The target, a cupin from an unclassified betaproteobacterium: MPNHFSFDEPAPLPEIDFPRPDRLISGNPQRTTWNRYEREGVFAGEWACEVGAWRIEFGPHMHEYFQVISGRCRVTDDNGVTKEYGPGDSFVGGPGLAGTFEVIEPILKRYMIVDRPV

The starting binder, a nanobody: QVQLVESGGGLVQAGGSLRLSCAASGRTYSLRSIGWFRQAQGKEREFVATIKWLFDGTYYTNSVKGRFTISRDDATNTVYLQMNSLKPEDTAIYYCAAQKSTYDSDVQPAKSYNYWGQGTQVTVSS

Co-folded model of the target and the binder:
Amino acid sequence: MPNHFSFDEPAPLPEIDFPRPDRLISGNPQRTTWNRYEREGVFAGEWACEVGAWRIEFGPHMHEYFQVISGRCRVTDDNGVTKEYGPGDSFVGGPGLAGTFEVIEPILKRYMIVDRPV
Amino acid sequence: QVQLVESGGGLVQAGGSLRLSCAASGRTYSLRSIGWFRQAQGKEREFVATIKWLFDGTYYTNSVKGRFTISRDDATNTVYLQMNSLKPEDTAIYYCAAQKSTYDSDVQPAKSYNYWGQGTQVTVSS
């Protein structure tokens, strides 16, 4: 694996999954992940999802950045703070984030996740 | 490195349930996934289920879909296999196994597993 690359390079094979049943709120949206980087608790790639909603709970070491390429999502934390993200918008979530992730319009996002102790 | 310790095996009647636990310790952030394999007497080891760190993605072999559920608790680095509606054919030594994370833009990681637990016996009587 080179030490740097572009997301314009050929995509890896996609991985398809669904929200965990114990966290599902609405729909049963298919999720597609093109994970381009995976090293020592660090992940980067692209992710697509159909309309639906599920509960998210970030562990004590998890950080996520994403930018929406197309579509729209909404994140509501357990304190009731709600924010929406559409094309070009960026999100940062950190350890302990708990709430709901909703896909309002079929979404494509580019992400980087760090999930490891300091 | 990473160490894996299974628990929760035992004897159960057909139709019953058991929950296996796999406690992971060490450099667990270096892992891609933890999963379960089983080996019945006189047979080759076979894949059962796995859960990935990324987005908690799960995968199950066909013979256990709908009966077994894999999950994890990232606060305790423990992976669980809930086994319901057990059949005598599920009798085996169950092994927890982990894949080390790798990256490759053109190739999915092989299903090679770098770390293995000692195994826990599950026996399902008729």
């Amino acid at each position: 694996m080179p030490n740097h690359f572009s997301f314009d390079e050929p995509a890896p094979l996609p991985e398809i999954d669904f929200p965990r049943p114990d966290r599902l709120i609405s729909g049963n949206p298919q999720r597609t992940t093109w994970n381009r980087y995976e090293r020592e608790g660090v992940f980067a790639g692209e992710w697509a999802c159909e309309v639906g909603a599920w509960r998210i709970e970030f562990g004590p070491h998890m950080h996520e950045y994403f930018q929406v390429i197309s579509g729209r999502c909404r994140v509501t934390d357990d304190n009731g703070v709600t924010k929406e993200y559409g094309p070009g918008d960026s999100f940062v979530g950190g350890p302990g984030l708990a709430g709901t992730f909703e896909v309002i319009e079929p979404i494509l996002k580019r992400y980087m996740i760090v999930d490891r102790p300091v | 490195q990473v160490q894996l310790v299974e628990s929760g095996g035992g004897l159960v009647q057909a139709g019953g349930s058991l929950r296996l636990s796999c406690a992971a310790s060490g450099r667990t952030y270096s892992l891609r996934s933890i999963g379960w394999f089983r080996q019945a007497q006189g047979k080759e080891r076979e894949f059962v289920a796995t859960i990935k760190w990324l987005f908690d993605g799960t995968y199950y072999t066909n013979s256990v879909k709908g009966r077994f559920t894999i999950s994890r608790d990232d606060a305790t680095n423990t992976v669980y296999l809930q086994m319901n509606s057990l059949k005598p054919e599920d009798t085996a030594i169950y092994y927890c196994a982990a894949q080390k994370s790798t990256y490759d833009s053109d190739v999915q990681p092989a299903k090679s597993y770098n770390y293995w637990g000692q195994g826990t016996q599950v026996t399902v009587s008729s």

The site is mostly a set of target strands carrying hydrophobic side chains, including Phe43, Trp47, Tyr111 and Ile113. Charged target residues accompany them: acidic Glu15, Glu38 and Glu40, and basic Arg20 and Arg23. All three of the nanobody's CDR loops reach this surface.

Residues are numbered sequentially along each chain, not by an antibody scheme. The structures and the effect of each change are computed predictions, not measurements. Each mutant is built on and compared with the incumbent, the best design so far.

## Mutant 1: S105L/Q108K

In the nanobody's CDR3, Ser105 grazes the target's Pro12, and Gln108 rests against its Leu13. Predicted affinity is essentially unchanged, so the starting design stays. Leu105 picks up the target's Leu13 and Glu15, but Lys108 finds no lasting partner, and the binder's Arg32 loses its salt bridge to target Glu38. Gains and losses may simply cancel.

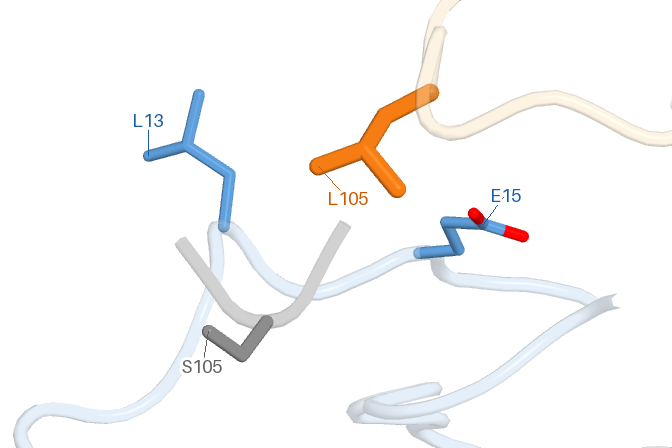
S105L beside the target's Leu13 and Glu15, with the old side chain gray, the new one orange and target residues blue. In every panel, a dashed line is a polar contact in that particular model; only those that persist from model to model count as bonds in the text.

## Mutant 2: D56Y

Asp56, in the binder's CDR2, lies against target Arg20 and forms salt bridges with it and Arg23. Tyrosine here is predicted to impair binding severely. The mutant cannot be placed reliably on the target, plausibly because a neutral ring cannot balance the arginines' charge.

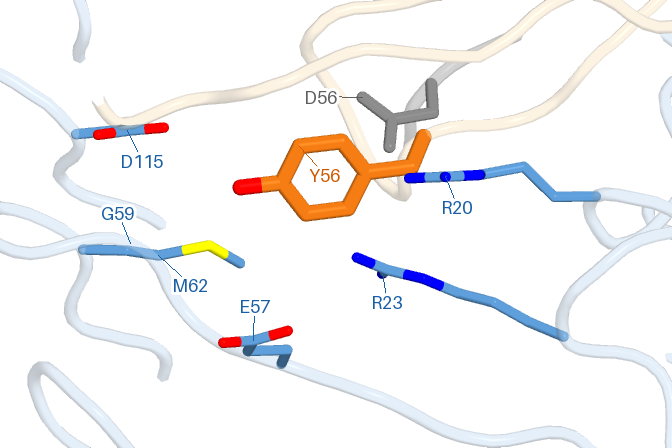
D56Y near the target's Arg20 and Arg23.

## Mutant 3: F55T

Next door, the binder's Phe55 sets its ring against target Trp47, Tyr111 and Ile113, while its backbone hydrogen-bonds to Arg31. The predicted effect is strongly negative. No convincing complex emerges; small, polar threonine probably leaves this hydrophobic patch unfilled.

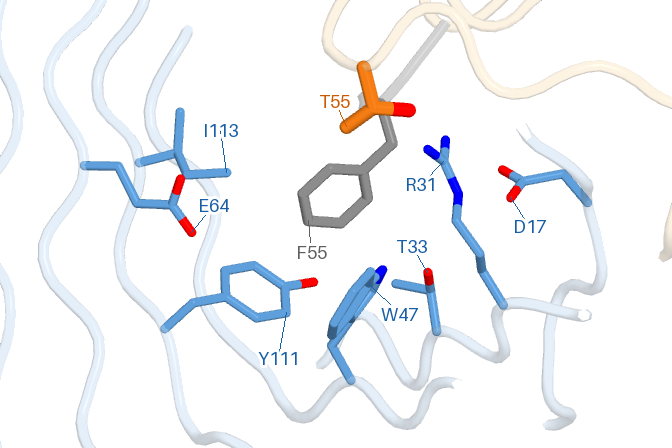
F55T with the target's Arg31, Trp47, Tyr111 and Ile113.

## Mutant 4: F55I

Isoleucine now replaces the same ring on the target's Trp47, Tyr111 and Ile113, keeping the position hydrophobic. Predicted affinity decreases sharply, and the binding mode is again uncertain. Hydrophobicity alone seems insufficient: a short, branched side chain lacks phenylalanine's reach and flat face.

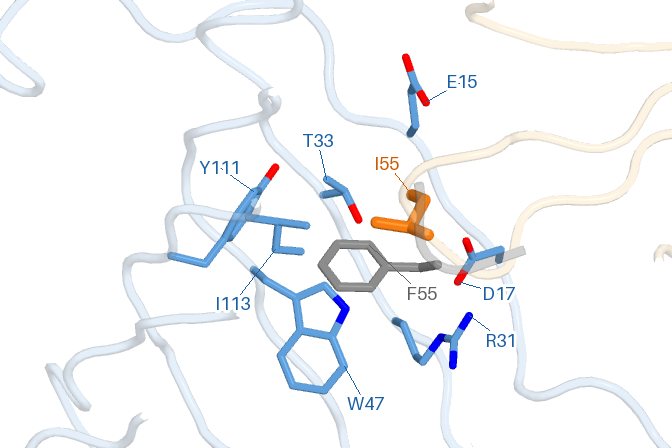
F55I among the target's Thr33, Trp47, Tyr111 and Ile113.

## Mutant 5: D56F

Phenylalanine takes the place of the binder's Asp56, the partner of target Arg20 and Arg23. This is predicted to impair binding. The ring only brushes the target's Arg20, Arg31 and Glu57. Farther away, binder residues Arg27, Tyr29 and Ser101 lose contacts, suggesting that the missing charge pairing unsettles the wider interface.

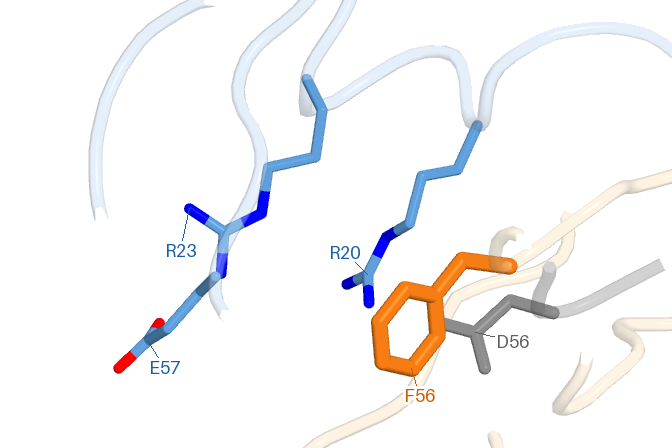
D56F beside the target's Arg20, Arg23 and Glu57.

## Mutant 6: F55A/S101F

One change removes the binder's Phe55 ring from the hydrophobic patch; the other enlarges CDR3's Ser101, which touches target Glu38. Together they have a large negative predicted effect and leave the nanobody without a dependable placement. Losing the ring could be enough, given the earlier mutants, so little can be said about Phe101.

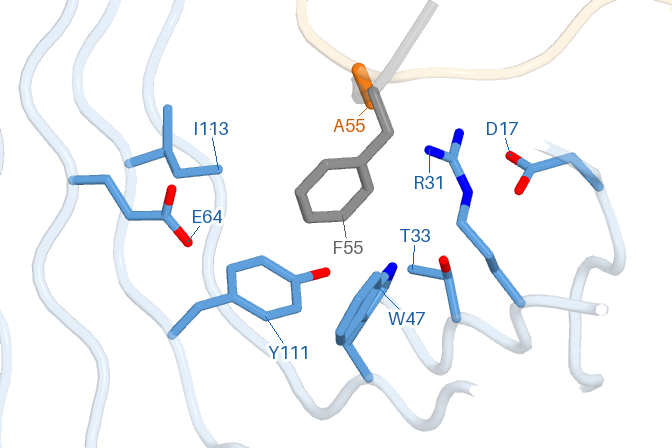
F55A with the target's Trp47, Tyr111 and Ile113.

## Mutant 7: R27K/Y103L

Arg27, in the binder's CDR1, forms a salt bridge with target Glu40. Tyr103, in CDR3, touches the target's Met1 and Arg39 and hydrogen-bonds to the latter. Predicted affinity increases, and this mutant becomes the incumbent.

Lys27 preserves the salt bridge, while Leu103 keeps Met1 and trades Arg39 for the target strand from Asn35 to Glu38. The binder's framework residue Asp74 now meets target Gly59, although its Arg32 releases Glu38. Leucine may fit the strand more snugly, but neither change is tested alone.

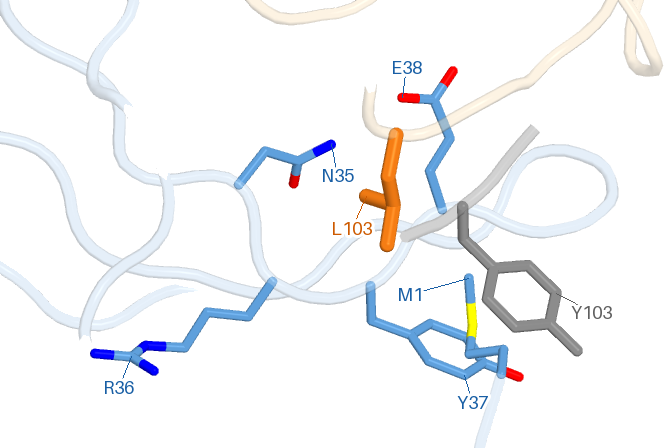
Y103L with the target's Met1 and residues Asn35 to Glu38.

## Mutant 8: F55I/L103W

In the new incumbent, Phe55 touches target Thr33 as well as Trp47, Tyr111 and Ile113, and Leu103 lies along the Asn35–Glu38 strand. Changing both is predicted to impair binding greatly. Ile55 retains the target's Arg31 and Trp47 but loses the rest of the patch, and Trp103 leaves the strand for target Arg39. Either loss could contribute, and new salt bridges elsewhere do not compensate.

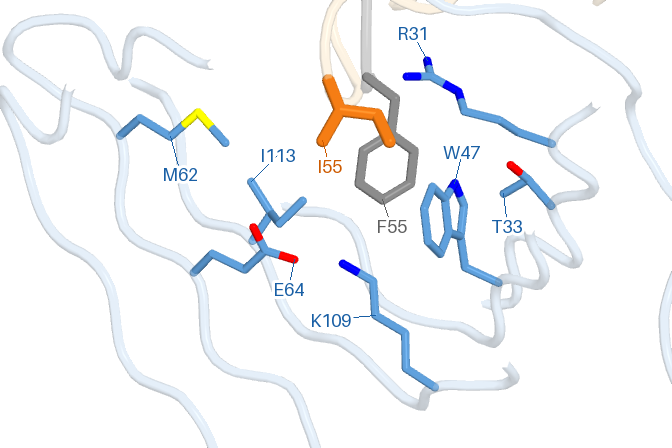
F55I near the target's Arg31, Thr33, Trp47 and Ile113.

## Mutant 9: Y29E

Tyr29, in the binder's CDR1, leans on target Glu40, Arg116 and Pro117 and makes a backbone-to-backbone hydrogen bond with Gly41. With glutamate, the predicted effect is negative. Glu29 holds no persistent contact, and the binder's Lys27 lets go of Glu40 as other contacts rearrange. The ring probably anchors this loop, and an acid may also be repelled by the target's Glu40 and Asp115.

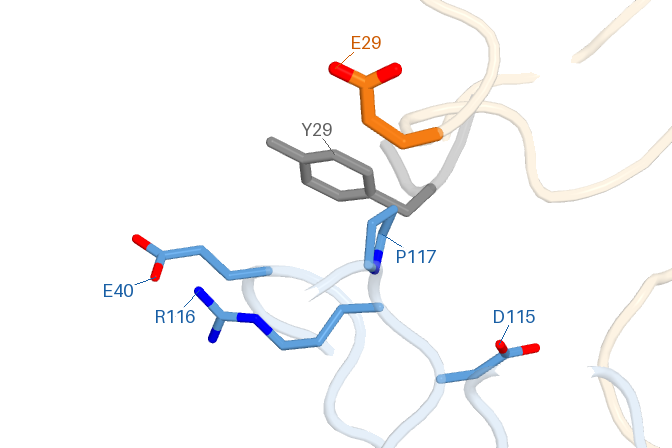
Y29E near the target's Glu40, Asp115, Arg116 and Pro117.

## Mutant 10: F55W/S101E

The binder's Phe55, on the hydrophobic patch, grows into tryptophan, and its Ser101, against target Glu38, becomes acidic. Predicted affinity decreases steeply. Trp55 keeps most of the patch and extends to the target's Glu64 and Lys109, while Glu101 makes no stable contact. The larger ring may crowd the site, or Glu38 may repel the new acid; this pair cannot tell us which.

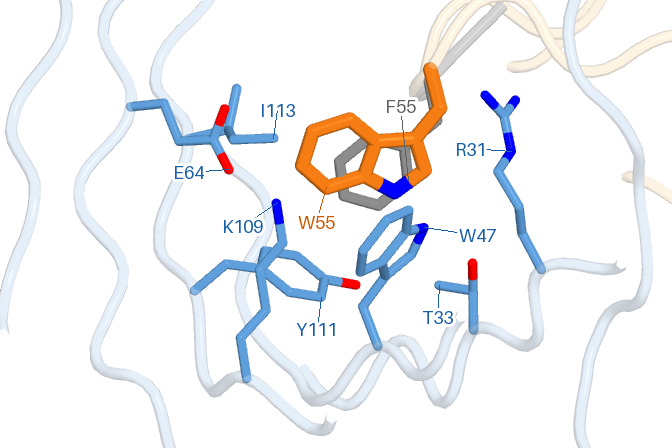
F55W among the target's Trp47, Glu64, Lys109, Tyr111 and Ile113.

## Mutant 11: Y29S/F55L

Two binder rings are replaced: Tyr29, which rests on target Glu40, Arg116 and Pro117, and Phe55, on the patch around Trp47. The predicted effect is heavily negative, with no trustworthy bound arrangement. Both rings appear to be anchors, though their shares of the loss cannot be separated.

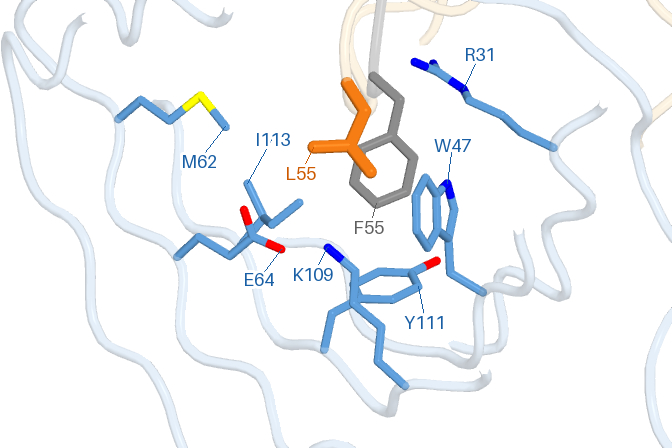
F55L with the target's Trp47, Tyr111 and Ile113.

## Mutant 12: S30R/D56Y

Ser30, in the binder's CDR1, only skims target Glu40, while its Asp56 pairs with Arg20 and Arg23. The combination is predicted to impair binding. Arg30 forms a salt bridge with Glu40, but Lys27 loses its own, so one partner merely replaces another. Tyr56 lies against the target arginines without offsetting their charge, the likelier source of the loss.

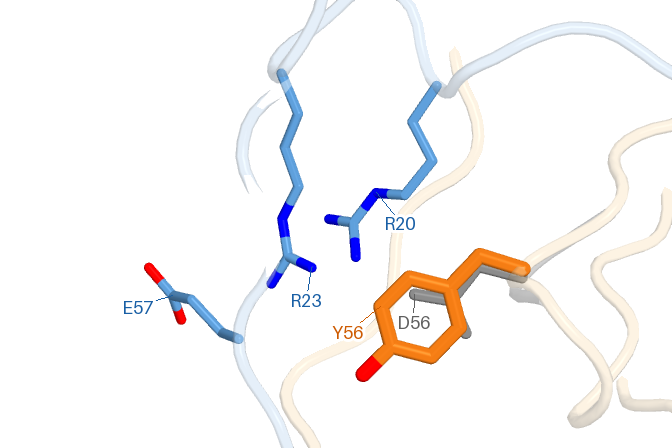
D56Y with the target's Arg20, Arg23 and Glu57.

## Mutant 13: T58I

Thr58, in the binder's CDR2, makes only glancing contact with target Asp17, Phe18 and Arg20. Isoleucine brings a large decrease in predicted affinity. Ile58 settles against Arg20, and the binder's Asp74 leaves target Gly59. These modest shifts do not explain so large a drop.

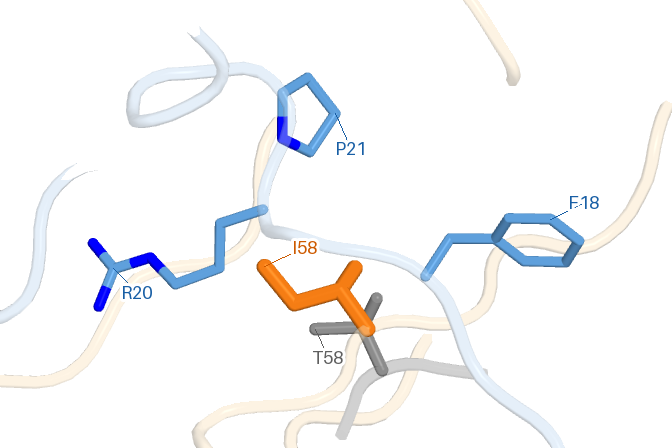
T58I beside the target's Phe18, Arg20 and Pro21.

## Mutant 14: Y29H/G57R

Histidine replaces the binder's Tyr29 against target Glu40, Arg116 and Pro117. Arginine replaces CDR2's Gly57, which lightly touches target Asp17 and Arg31. The pair is predicted to impair binding badly, and the complex is too uncertain to read. The smaller ring may anchor poorly, or arginine may not fit where glycine sat.

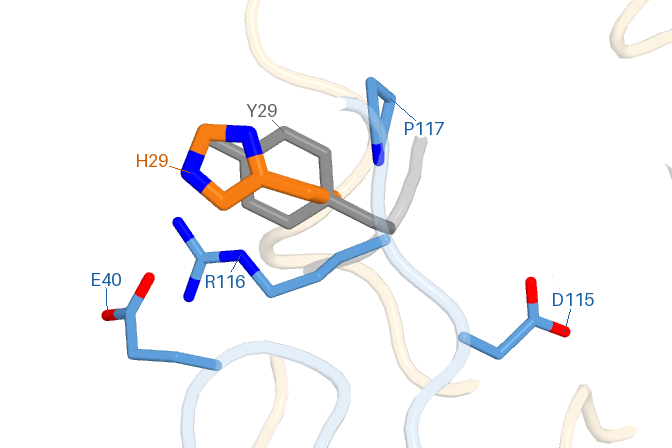
Y29H near the target's Glu40, Arg116 and Pro117.

## Mutant 15: D104N

Asp104, in the binder's CDR3, has no consistent contact with the target. Asparagine keeps its size and removes its charge. The predicted effect is positive, and the change is kept.

Asn104 hydrogen-bonds to the backbone of target Asn35. The binder's Arg32 regains its salt bridge with Glu38, while its Leu103 slips off Met1. An amide can donate a hydrogen bond where a carboxylate cannot, and it probably sits more comfortably near the target's Glu15.

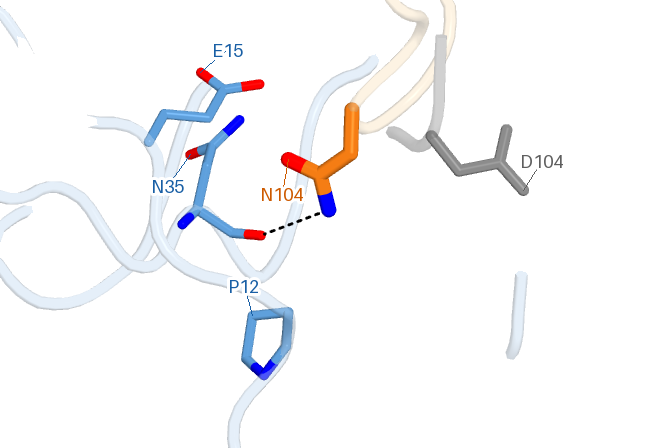
D104N with the target's Pro12, Glu15 and Asn35.

## What this target wants

The best design overall carries R27K/Y103L/D104N. It is predicted to bind better than the start, with moderate confidence in the modelled interface.

Its sequence: QVQLVESGGGLVQAGGSLRLSCAASGKTYSLRSIGWFRQAQGKEREFVATIKWLFDGTYYTNSVKGRFTISRDDATNTVYLQMNSLKPEDTAIYYCAAQKSTLNSDVQPAKSYNYWGQGTQVTVSS

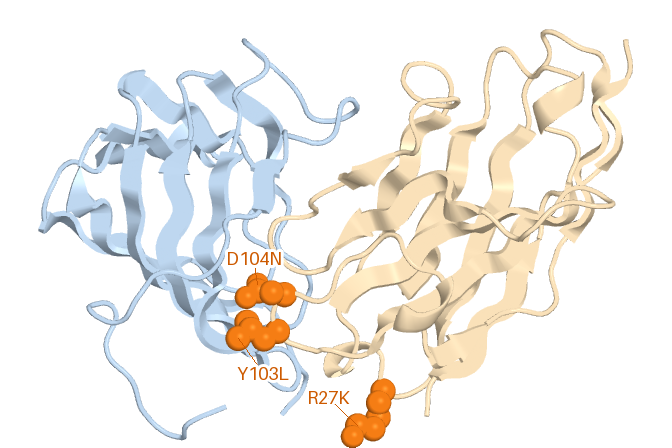
The final complex, with the target pale blue, the binder pale orange and the changed side chains as orange spheres.

In CDR2, the predictions favor phenylalanine at binder position 55, on the target's Trp47, Tyr111 and Ile113, with Leu54 packed alongside. They favor aspartate at 56, facing target Arg20 and Arg23, and keeping Thr58.

In CDR1, they favor tyrosine at 29, against target Arg116 and Pro117. The binder's Lys27 supplies a positive partner for Glu40, as its Arg32 does for Glu15 and Glu38 and its Lys52 for Glu15, though those last two positions are untested. In CDR3, the favored design has neutral residues along the target's Asn35–Glu38 strand: Ser101, Leu103 and Asn104. Leucine's support comes only from paired changes.

The predictions argue against smaller side chains at binder position 55, aromatic rings at 56, isoleucine at 58, and acids at 29 or 104, near the target's own negative charges.